Mutating a nanobody against the C-CAP/cofactor C-like domain of TBCC domain-containing protein 1

Target domain, from Xenopus laevis: PHTHRMVVMSQISKQTLAKSSKTLVDARVKIHRCSDCYIYLLSPLRSVTVEKCQNCTIILGPVQTVLHIQMCYNVKIIAVCQRLSLLSTTNCTFHILTPTRPLFYCGNQGAVLAPFHIRYSMLEDHMAQTGL

Starting nanobody (VHH, 124 residues): QVQLQESGGGLVQPGGSLRLSCAASGFTLSDAVMSWVRQAPGEGREWVSGILDGIGFIDYADSVKGRFTIARDNVKNTLYLLMDSLKSDDTAVYYCAKTDVDDGDDPNSSLRSWGQGTQVTVSS

The two are predicted to dock like this:
Amino acid sequence: PHTHRMVVMSQISKQTLAKSSKTLVDARVKIHRCSDCYIYLLSPLRSVTVEKCQNCTIILGPVQTVLHIQMCYNVKIIAVCQRLSLLSTTNCTFHILTPTRPLFYCGNQGAVLAPFHIRYSMLEDHMAQTGL
Amino acid sequence: QVQLQESGGGLVQPGGSLRLSCAASGFTLSDAVMSWVRQAPGEGREWVSGILDGIGFIDYADSVKGRFTIARDNVKNTLYLLMDSLKSDDTAVYYCAKTDVDDGDDPNSSLRSWGQGTQVTVSS
Repeated sequence: PHTHRMVVMSQISKQTLAKSSKTLVDARVKIHRCSDCYIYLLSPLRSVTVEKCQNCTIILGPVQTVLHIQMCYNVKIIAVCQRLSLLSTTNCTFHILTPTRPLFYCGNQGAVLAPFHIRYSMLEDHMAQTGL
Repeated sequence: QVQLQESGGGLVQPGGSLRLSCAASGFTLSDAVMSWVRQAPGEGREWVSGILDGIGFIDYADSVKGRFTIARDNVKNTLYLLMDSLKSDDTAVYYCAKTDVDDGDDPNSSLRSWGQGTQVTVSS
């Protein structure tokens, strides 16, 4: 059996990271315990979990399955995704284009949904690759 | 070879304006995340503003929103920081920084290049 590659970005502080790597294509990504960061992952992705992050801005290529945000404070997410899932988020803003209803689990406060507003050259191709 | 050269700093009174420039060579500005970062005396470096032009994304630190504007000139391959309504707290060395959009193996880091910095002093 084979599984999709897992990519973990963890404990990064006060950094700008920008990736458009072949290793990110169709990956399961976890962004964990990051603070005060700007993170750009500009590839089609399988799934993304953002957990225990604060004061970050995260810009993603299309997320084929689930974009899950949990235990985050003052985080801005910009993405196209199949499904948005939120648990225990505080003062987070989601610039999301999604064909499904967002799932709000318990503990969310001050969540804002806003229009998706970015564009990169491969975006439409990446959306096609992920069925979005 | 990547080179970044800041200029345009100087002494200015509170409420004044300056325009900082960062002349870039060895790469095309639109291909990278470009940032302005400042360092006040005795302090760590503080991110001020950033732009990834290829996706239309610009953002600013809360402390400078509404007063500073990041911009670029593709013909001159030059990044700008337009600073209005300057305050004494804005006194710092201002650096231009490039972060590559790369495909390296380490997900926790990206390659960054820095200029030499330009001093901005706001005092009466």

The site spans several target strands and nearby loops. The binder's CDR2, with V33 of CDR1 and framework W47, covers a patch around target Y38 and Y40 that extends to R119 and Y120. CDR3 lies along the target from Q15 to S21 and also reaches V7, S10 and I12. Residues are numbered sequentially along each chain, without an antibody numbering scheme.

All structures and binding effects described here are computed, not measured. Each round mutates the parent, meaning the best design so far.

Round 1. Problem: Would I55→F/T99→V/N108→G strengthen the binder's predicted grip? Solution: No, the modelled grip weakens, so the starting design remains the parent. There, binder I55 rests against target Y40, R119 and Y120, and binder T99 against target T16. Binder N108 touches target I12 and hydrogen-bonds to the backbone of target S10. The variant cannot be placed reliably, and no single mutation can be blamed.

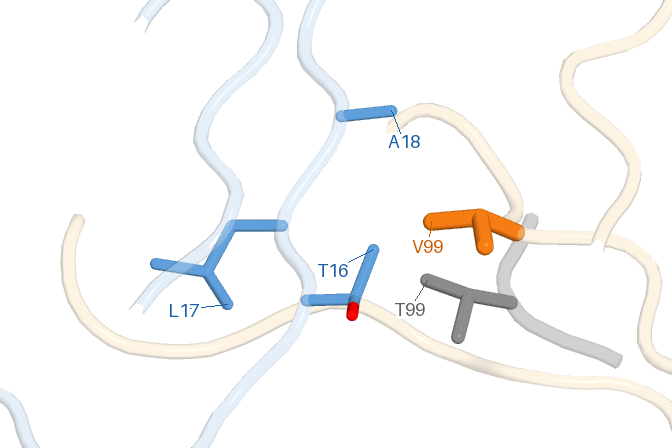
Binder T99→V beside target T16, L17 and A18, with the old side chain gray, the new one orange and target residues blue. Throughout, dashed lines are the polar contacts of just the one model drawn; some don't hold up in repeat predictions, and the text doesn't count them.

Round 2. Problem: Is the target expected to be bound less tightly after D106→W? Solution: Yes, less tightly by prediction, and the parent stays. Binder D106, in CDR3, makes a backbone hydrogen bond with target K19. Replacing a small acid with a bulky aromatic may unsettle this version of the loop, but the new contacts are too uncertain to tell.

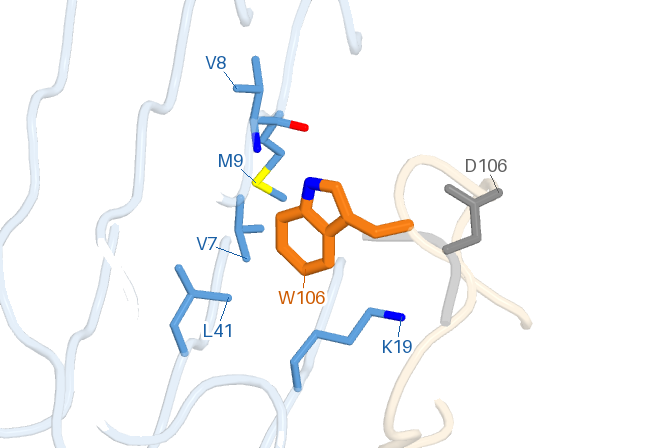
Binder D106→W with target V7, V8, M9, K19 and L41.

Round 3. Problem: Describe the predicted binding consequence of I55→F/F57→Y/S110→G. Solution: None. The parent is kept. In CDR2, F55 loses the steady contacts of I55, while Y57 gives up target Y38 and Y40 but reaches target I118 and hydrogen-bonds to target K76. In CDR3, G110 loses serine's hydrogen bond to the backbone of target A18. Binder D59 also releases target Y38, while binder D53 picks up target Y120 and S121. Gains and losses plausibly cancel.

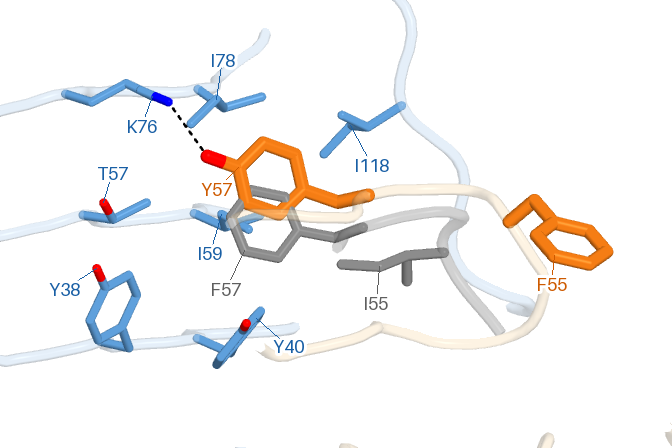
Binder I55→F/F57→Y with target Y38, Y40, T57, I59, K76, I78 and I118.

Round 4. Problem: Would L52→F/D106→W/S109→W strengthen the predicted grip? Solution: Yes, computed binding is far stronger, and this variant becomes the parent. In CDR2, F52 keeps leucine's contact with target Y40 and adds target L42. In CDR3, D106 and S109 offer only backbone hydrogen bonds with target K19, whereas both tryptophans lie against target M9 and K19. Binder W106 also meets target V7 and makes a backbone hydrogen bond with target T23, and binder W109 covers target L17 and A18. Binder G104 and D105 gain contacts as P107 and N108 lose some. Burying more nonpolar surface probably helps, but since D106→W alone is unfavorable, its effect appears to depend on the accompanying mutations.

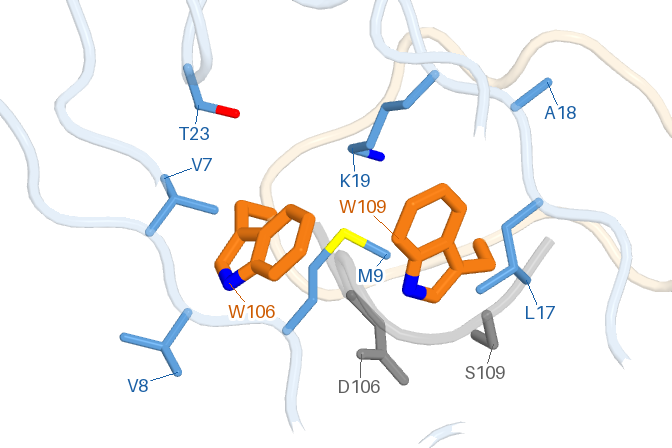
Binder D106→W/S109→W with target V7, M9, L17, A18, K19 and T23, the old binder laid onto the new pose.

Round 5. Problem: Is the target expected to be bound less tightly after D102→I? Solution: Yes, far less tightly in the model, so the mutation is dropped. Binder D102, in CDR3, pairs its backbone with those of target A18 and S20 and forms a salt bridge with target K19. Isoleucine cannot supply that charge, which may be why no dependable binding arrangement emerges.

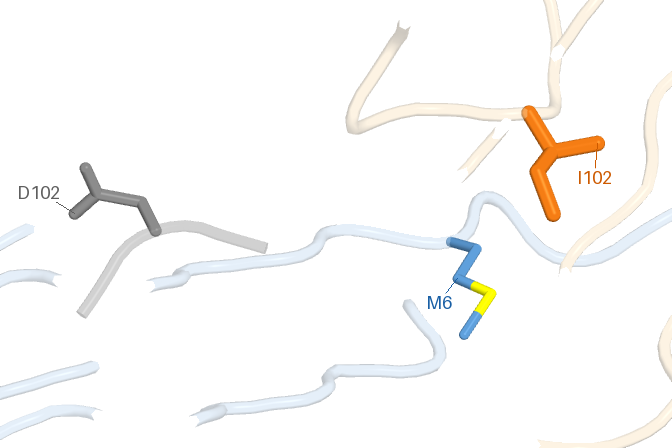
Binder D102→I near target M6, the old binder laid onto the new pose.

Round 6. Problem: Describe the predicted binding consequence of G56→N. Solution: Improvement. N56 joins the parent. This CDR2 position only grazes target R119, as either glycine or asparagine, so the contacts do not explain the gain.

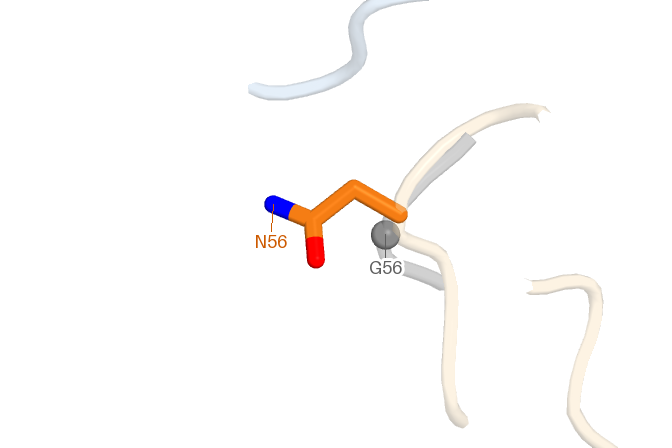
Binder G56→N, with no target residue close enough to draw.

Round 7. Problem: Would D103→L strengthen the predicted grip? Solution: No, the modelled grip weakens sharply, and the parent stands. Binder D103, in CDR3, only brushes target S21, yet the leucine variant has no trustworthy placement. So slight a contact cannot explain the loss; perhaps aspartate supports the loop's shape or suits a position open to water.

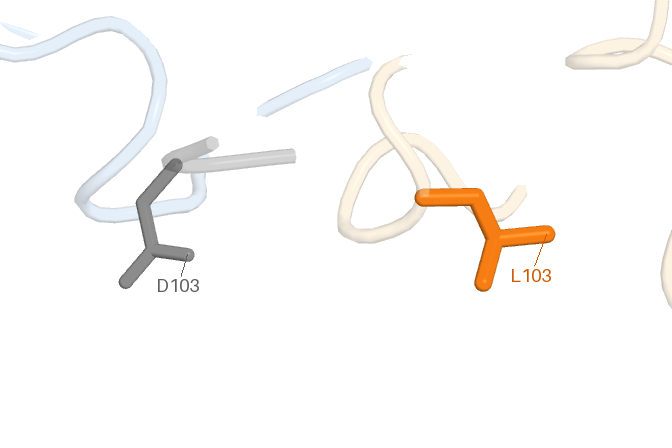
Binder D103→L, the old binder laid onto the new pose, with no target residue in drawing range.

Round 8. Problem: Is the target expected to be bound less tightly after G54→Q? Solution: Yes, less tightly by computation, so glycine stays. Either residue at this CDR2 position merely skims target R119 and Y120. Elsewhere, binder V33 loses target T16, while binder D105 gains a salt bridge with target R5 and a hydrogen bond to target T23. These mixed shifts give no clear cause, though the loop may need glycine's backbone freedom.

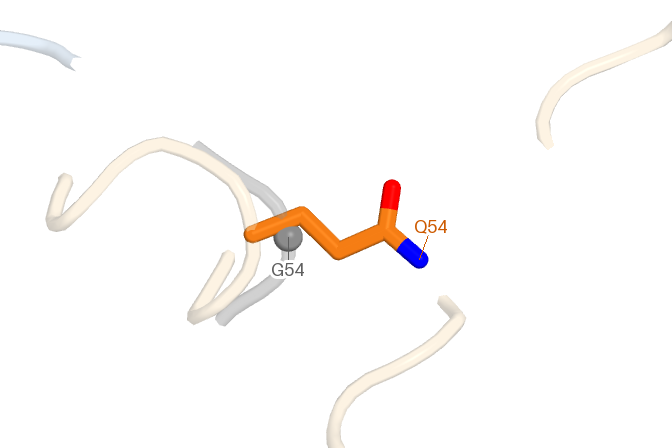
Binder G54→Q, with no target residue close enough to draw.

Round 9. Problem: Describe the predicted binding consequence of F52→L/F57→V/V101→W. Solution: Decline. It is a large one, and the parent is kept. The binder's two phenylalanines together cover target Y38, Y40, L42, T57, I59 and I78, while binder V101 fits against target A18, K19 and S20. Shrinking the first two and enlarging the third could leave gaps in one patch and crowd the other, but the variant's geometry is unresolved.

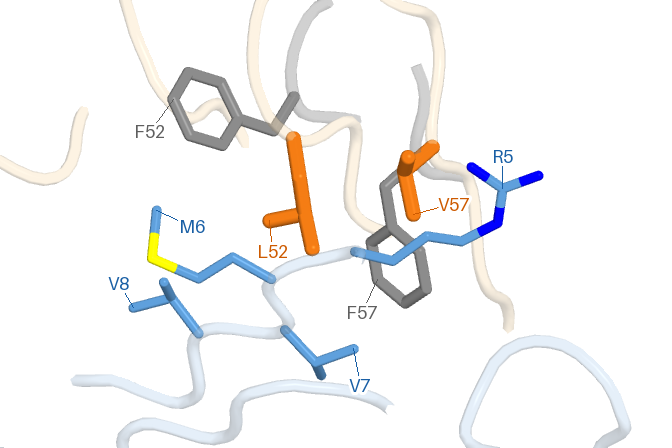
Binder F52→L/F57→V with target R5, M6, V7 and V8, the old binder laid onto the new pose.

Round 10. Problem: Would D100→P strengthen the predicted grip? Solution: Yes, it strengthens computed binding, and P100 is carried forward. Both residues make only marginal contact with target A18, so direct interactions offer no explanation. Proline restricts the backbone and may hold CDR3 in a useful shape.

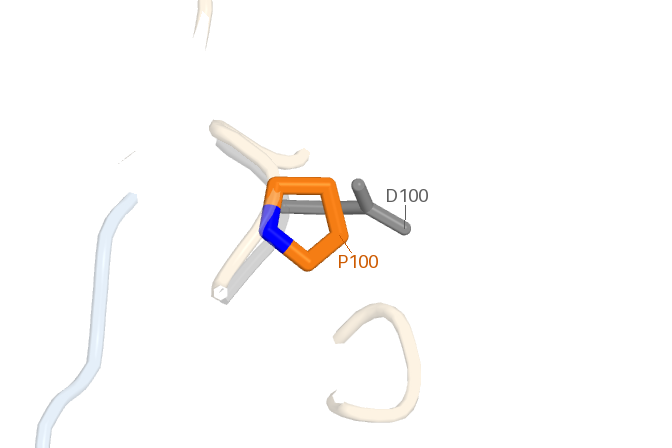
Binder D100→P, with no target residue close enough to draw.

Round 11. Problem: Is the target expected to be bound less tightly after L29→I? Solution: No, about equally tightly in the model, and L29 stays. Neither side chain at this CDR1 position steadily engages the target. Small shifts elsewhere, such as binder F57 trading target T57 for I118, apparently make little net difference.

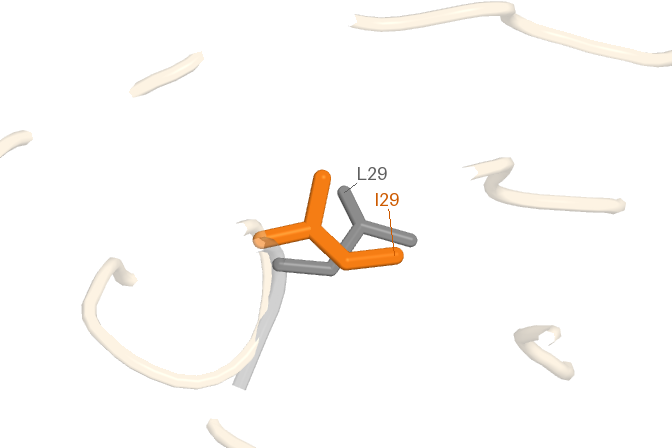
Binder L29→I, with no target residue close enough to draw.

Round 12. Problem: Describe the predicted binding consequence of V101→Q. Solution: Decline. The drop is steep, and valine is retained. Binder V101 nestles against target A18, K19 and S20, right beside the backbone pairing made by binder D102. The glutamine variant cannot be positioned with confidence, suggesting that a compact nonpolar side chain suits this spot better than a longer polar one.

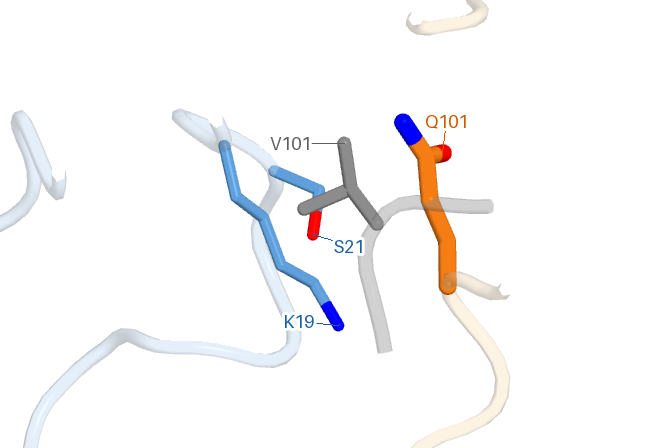
Binder V101→Q with target K19 and S21, the old binder laid onto the new pose.

Round 13. Problem: Would V33→M/T99→Q/R112→Y strengthen the predicted grip? Solution: No, the modelled grip is much weaker, and the parent stands. Binder V33 and T99 both press on target T16, with V33 also meeting target Y40, while binder R112 just reaches that same threonine. Longer side chains at 33 and 99 may crowd it, but the new contacts are uncertain and the three effects cannot be separated.

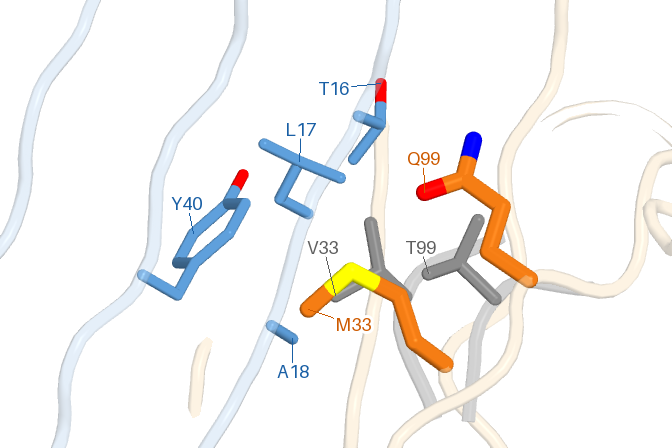
Binder V33→M/T99→Q with target T16, L17, A18 and Y40.

Round 14. Problem: Is the target expected to be bound less tightly after G54→W/D102→W/D103→S? Solution: Yes, far less tightly by prediction, so none is kept. Binder G54 and D103 touch the target only lightly, whereas replacing binder D102 removes the salt bridge with target K19. No reliable complex results. This fits rounds 5, 7 and 8, where changing each position separately also hurts.

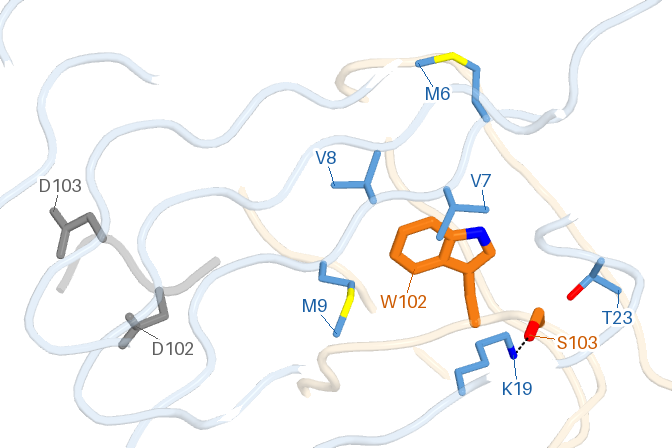
Binder D102→W/D103→S with target M6 to M9, K19 and T23, the old binder laid onto the new pose.

Round 15. Problem: Describe the predicted binding consequence of G104→S/W106→T/W109→E. Solution: None. The parent stays. The tryptophans' packing across target V7, M9, L17, A18, K19 and L24 disappears, as does the backbone hydrogen bond between binder G104 and target S21. All three new residues hydrogen-bond with target K19, those at 106 and 109 through backbone bonds. The contacts do not readily explain the even result, although a more polar, acidic loop around that lysine may compensate.

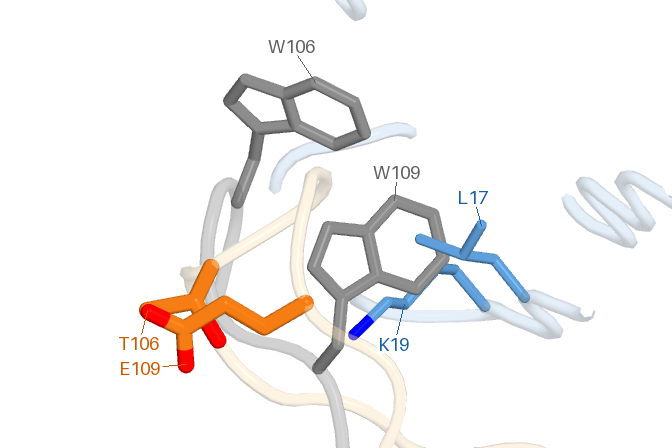
Binder W106→T/W109→E with target L17 and K19, the old binder laid onto the new pose.

Round 16. Problem: Would V101→W/D105→Y/R112→L strengthen the predicted grip? Solution: No, computed binding weakens greatly, and the parent is kept. There, binder V101 sits against target A18 to S20, and binder D105 touches target T23 and makes a backbone hydrogen bond with target K19. Binder R112 is peripheral. The variant finds no convincing placement. Excess bulk at 101 would fit rounds 9 and 12, but the other mutations may contribute.

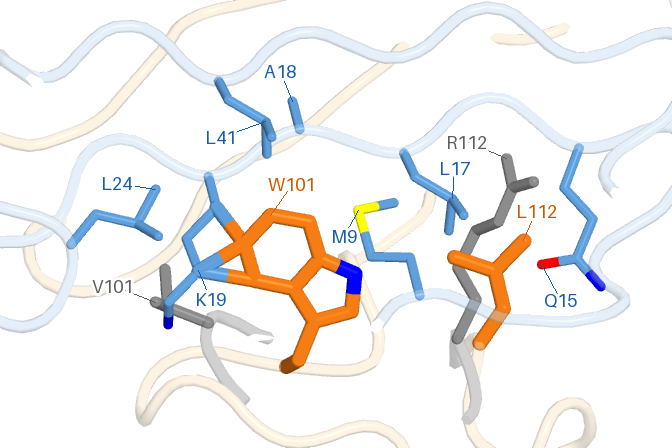
Binder V101→W/R112→L with target M9, Q15, L17, A18, K19, L24 and L41, the old binder laid onto the new pose.

Round 17. Problem: Is the target expected to be bound less tightly after W106→D? Solution: Yes, less tightly in the model, so tryptophan stays. Binder D106 makes a backbone hydrogen bond with target K19 but loses the one with T23, along with packing against target V7, M9, K19 and L24. Binder G104 and D105 also lose their backbone bonds with target K19. Read with rounds 2 and 15, this suggests that W106 helps in this setting, perhaps by working with binder W109, without being essential in every loop.

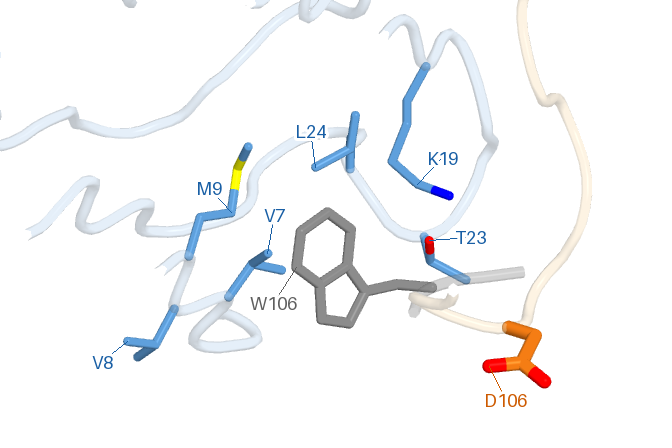
Binder W106→D with target V7, V8, M9, K19, T23 and L24.

The best design overall carries L52→F/G56→N/D100→P/D106→W/S109→W, from rounds 4, 6 and 10. It is predicted to bind far better than the start, with a confidently modelled interface.

Final sequence: QVQLQESGGGLVQPGGSLRLSCAASGFTLSDAVMSWVRQAPGEGREWVSGIFDGINFIDYADSVKGRFTIARDNVKNTLYLLMDSLKSDDTAVYYCAKTPVDDGDWPNWSLRSWGQGTQVTVSS

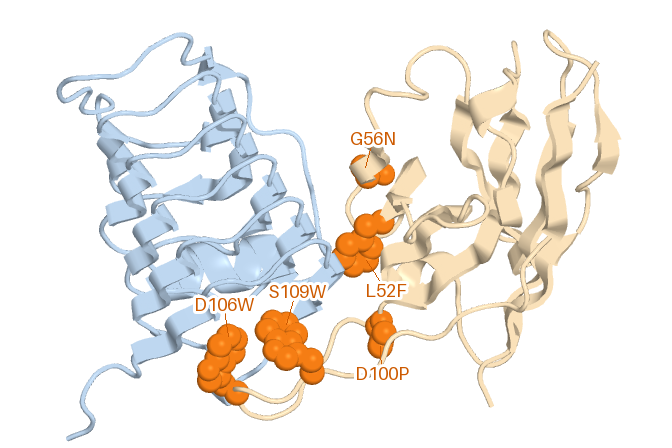
The whole final complex, with the target pale blue, the binder pale orange and side chains that differ from the start as orange spheres.

The predictions favor a binder that covers two patches. Around target Y38 and Y40, the favored design uses aromatic and other nonpolar side chains at binder V33, W47, F52, I55 and F57, plus a hydrogen bond from binder D59. Along target T16 to S21, the predictions favor a compact binder V101 and an acidic D102, which pairs with the target backbone and meets the charge of target K19. Binder W106 and W109 extend this patch over target M9 and its nonpolar neighbors, although a polar S104/T106/E109 loop does about as well.

The predictions also favor binder G54, N56, P100 and D103, which make little direct contact and may act through loop shape. They argue against longer side chains at binder 101, hydrophobic replacements at 102 or 103, and adding W106 alone to the starting loop. Lengthening binder 33 and 99 or shrinking 52 and 57 also looks risky, though that evidence comes only from combined mutations.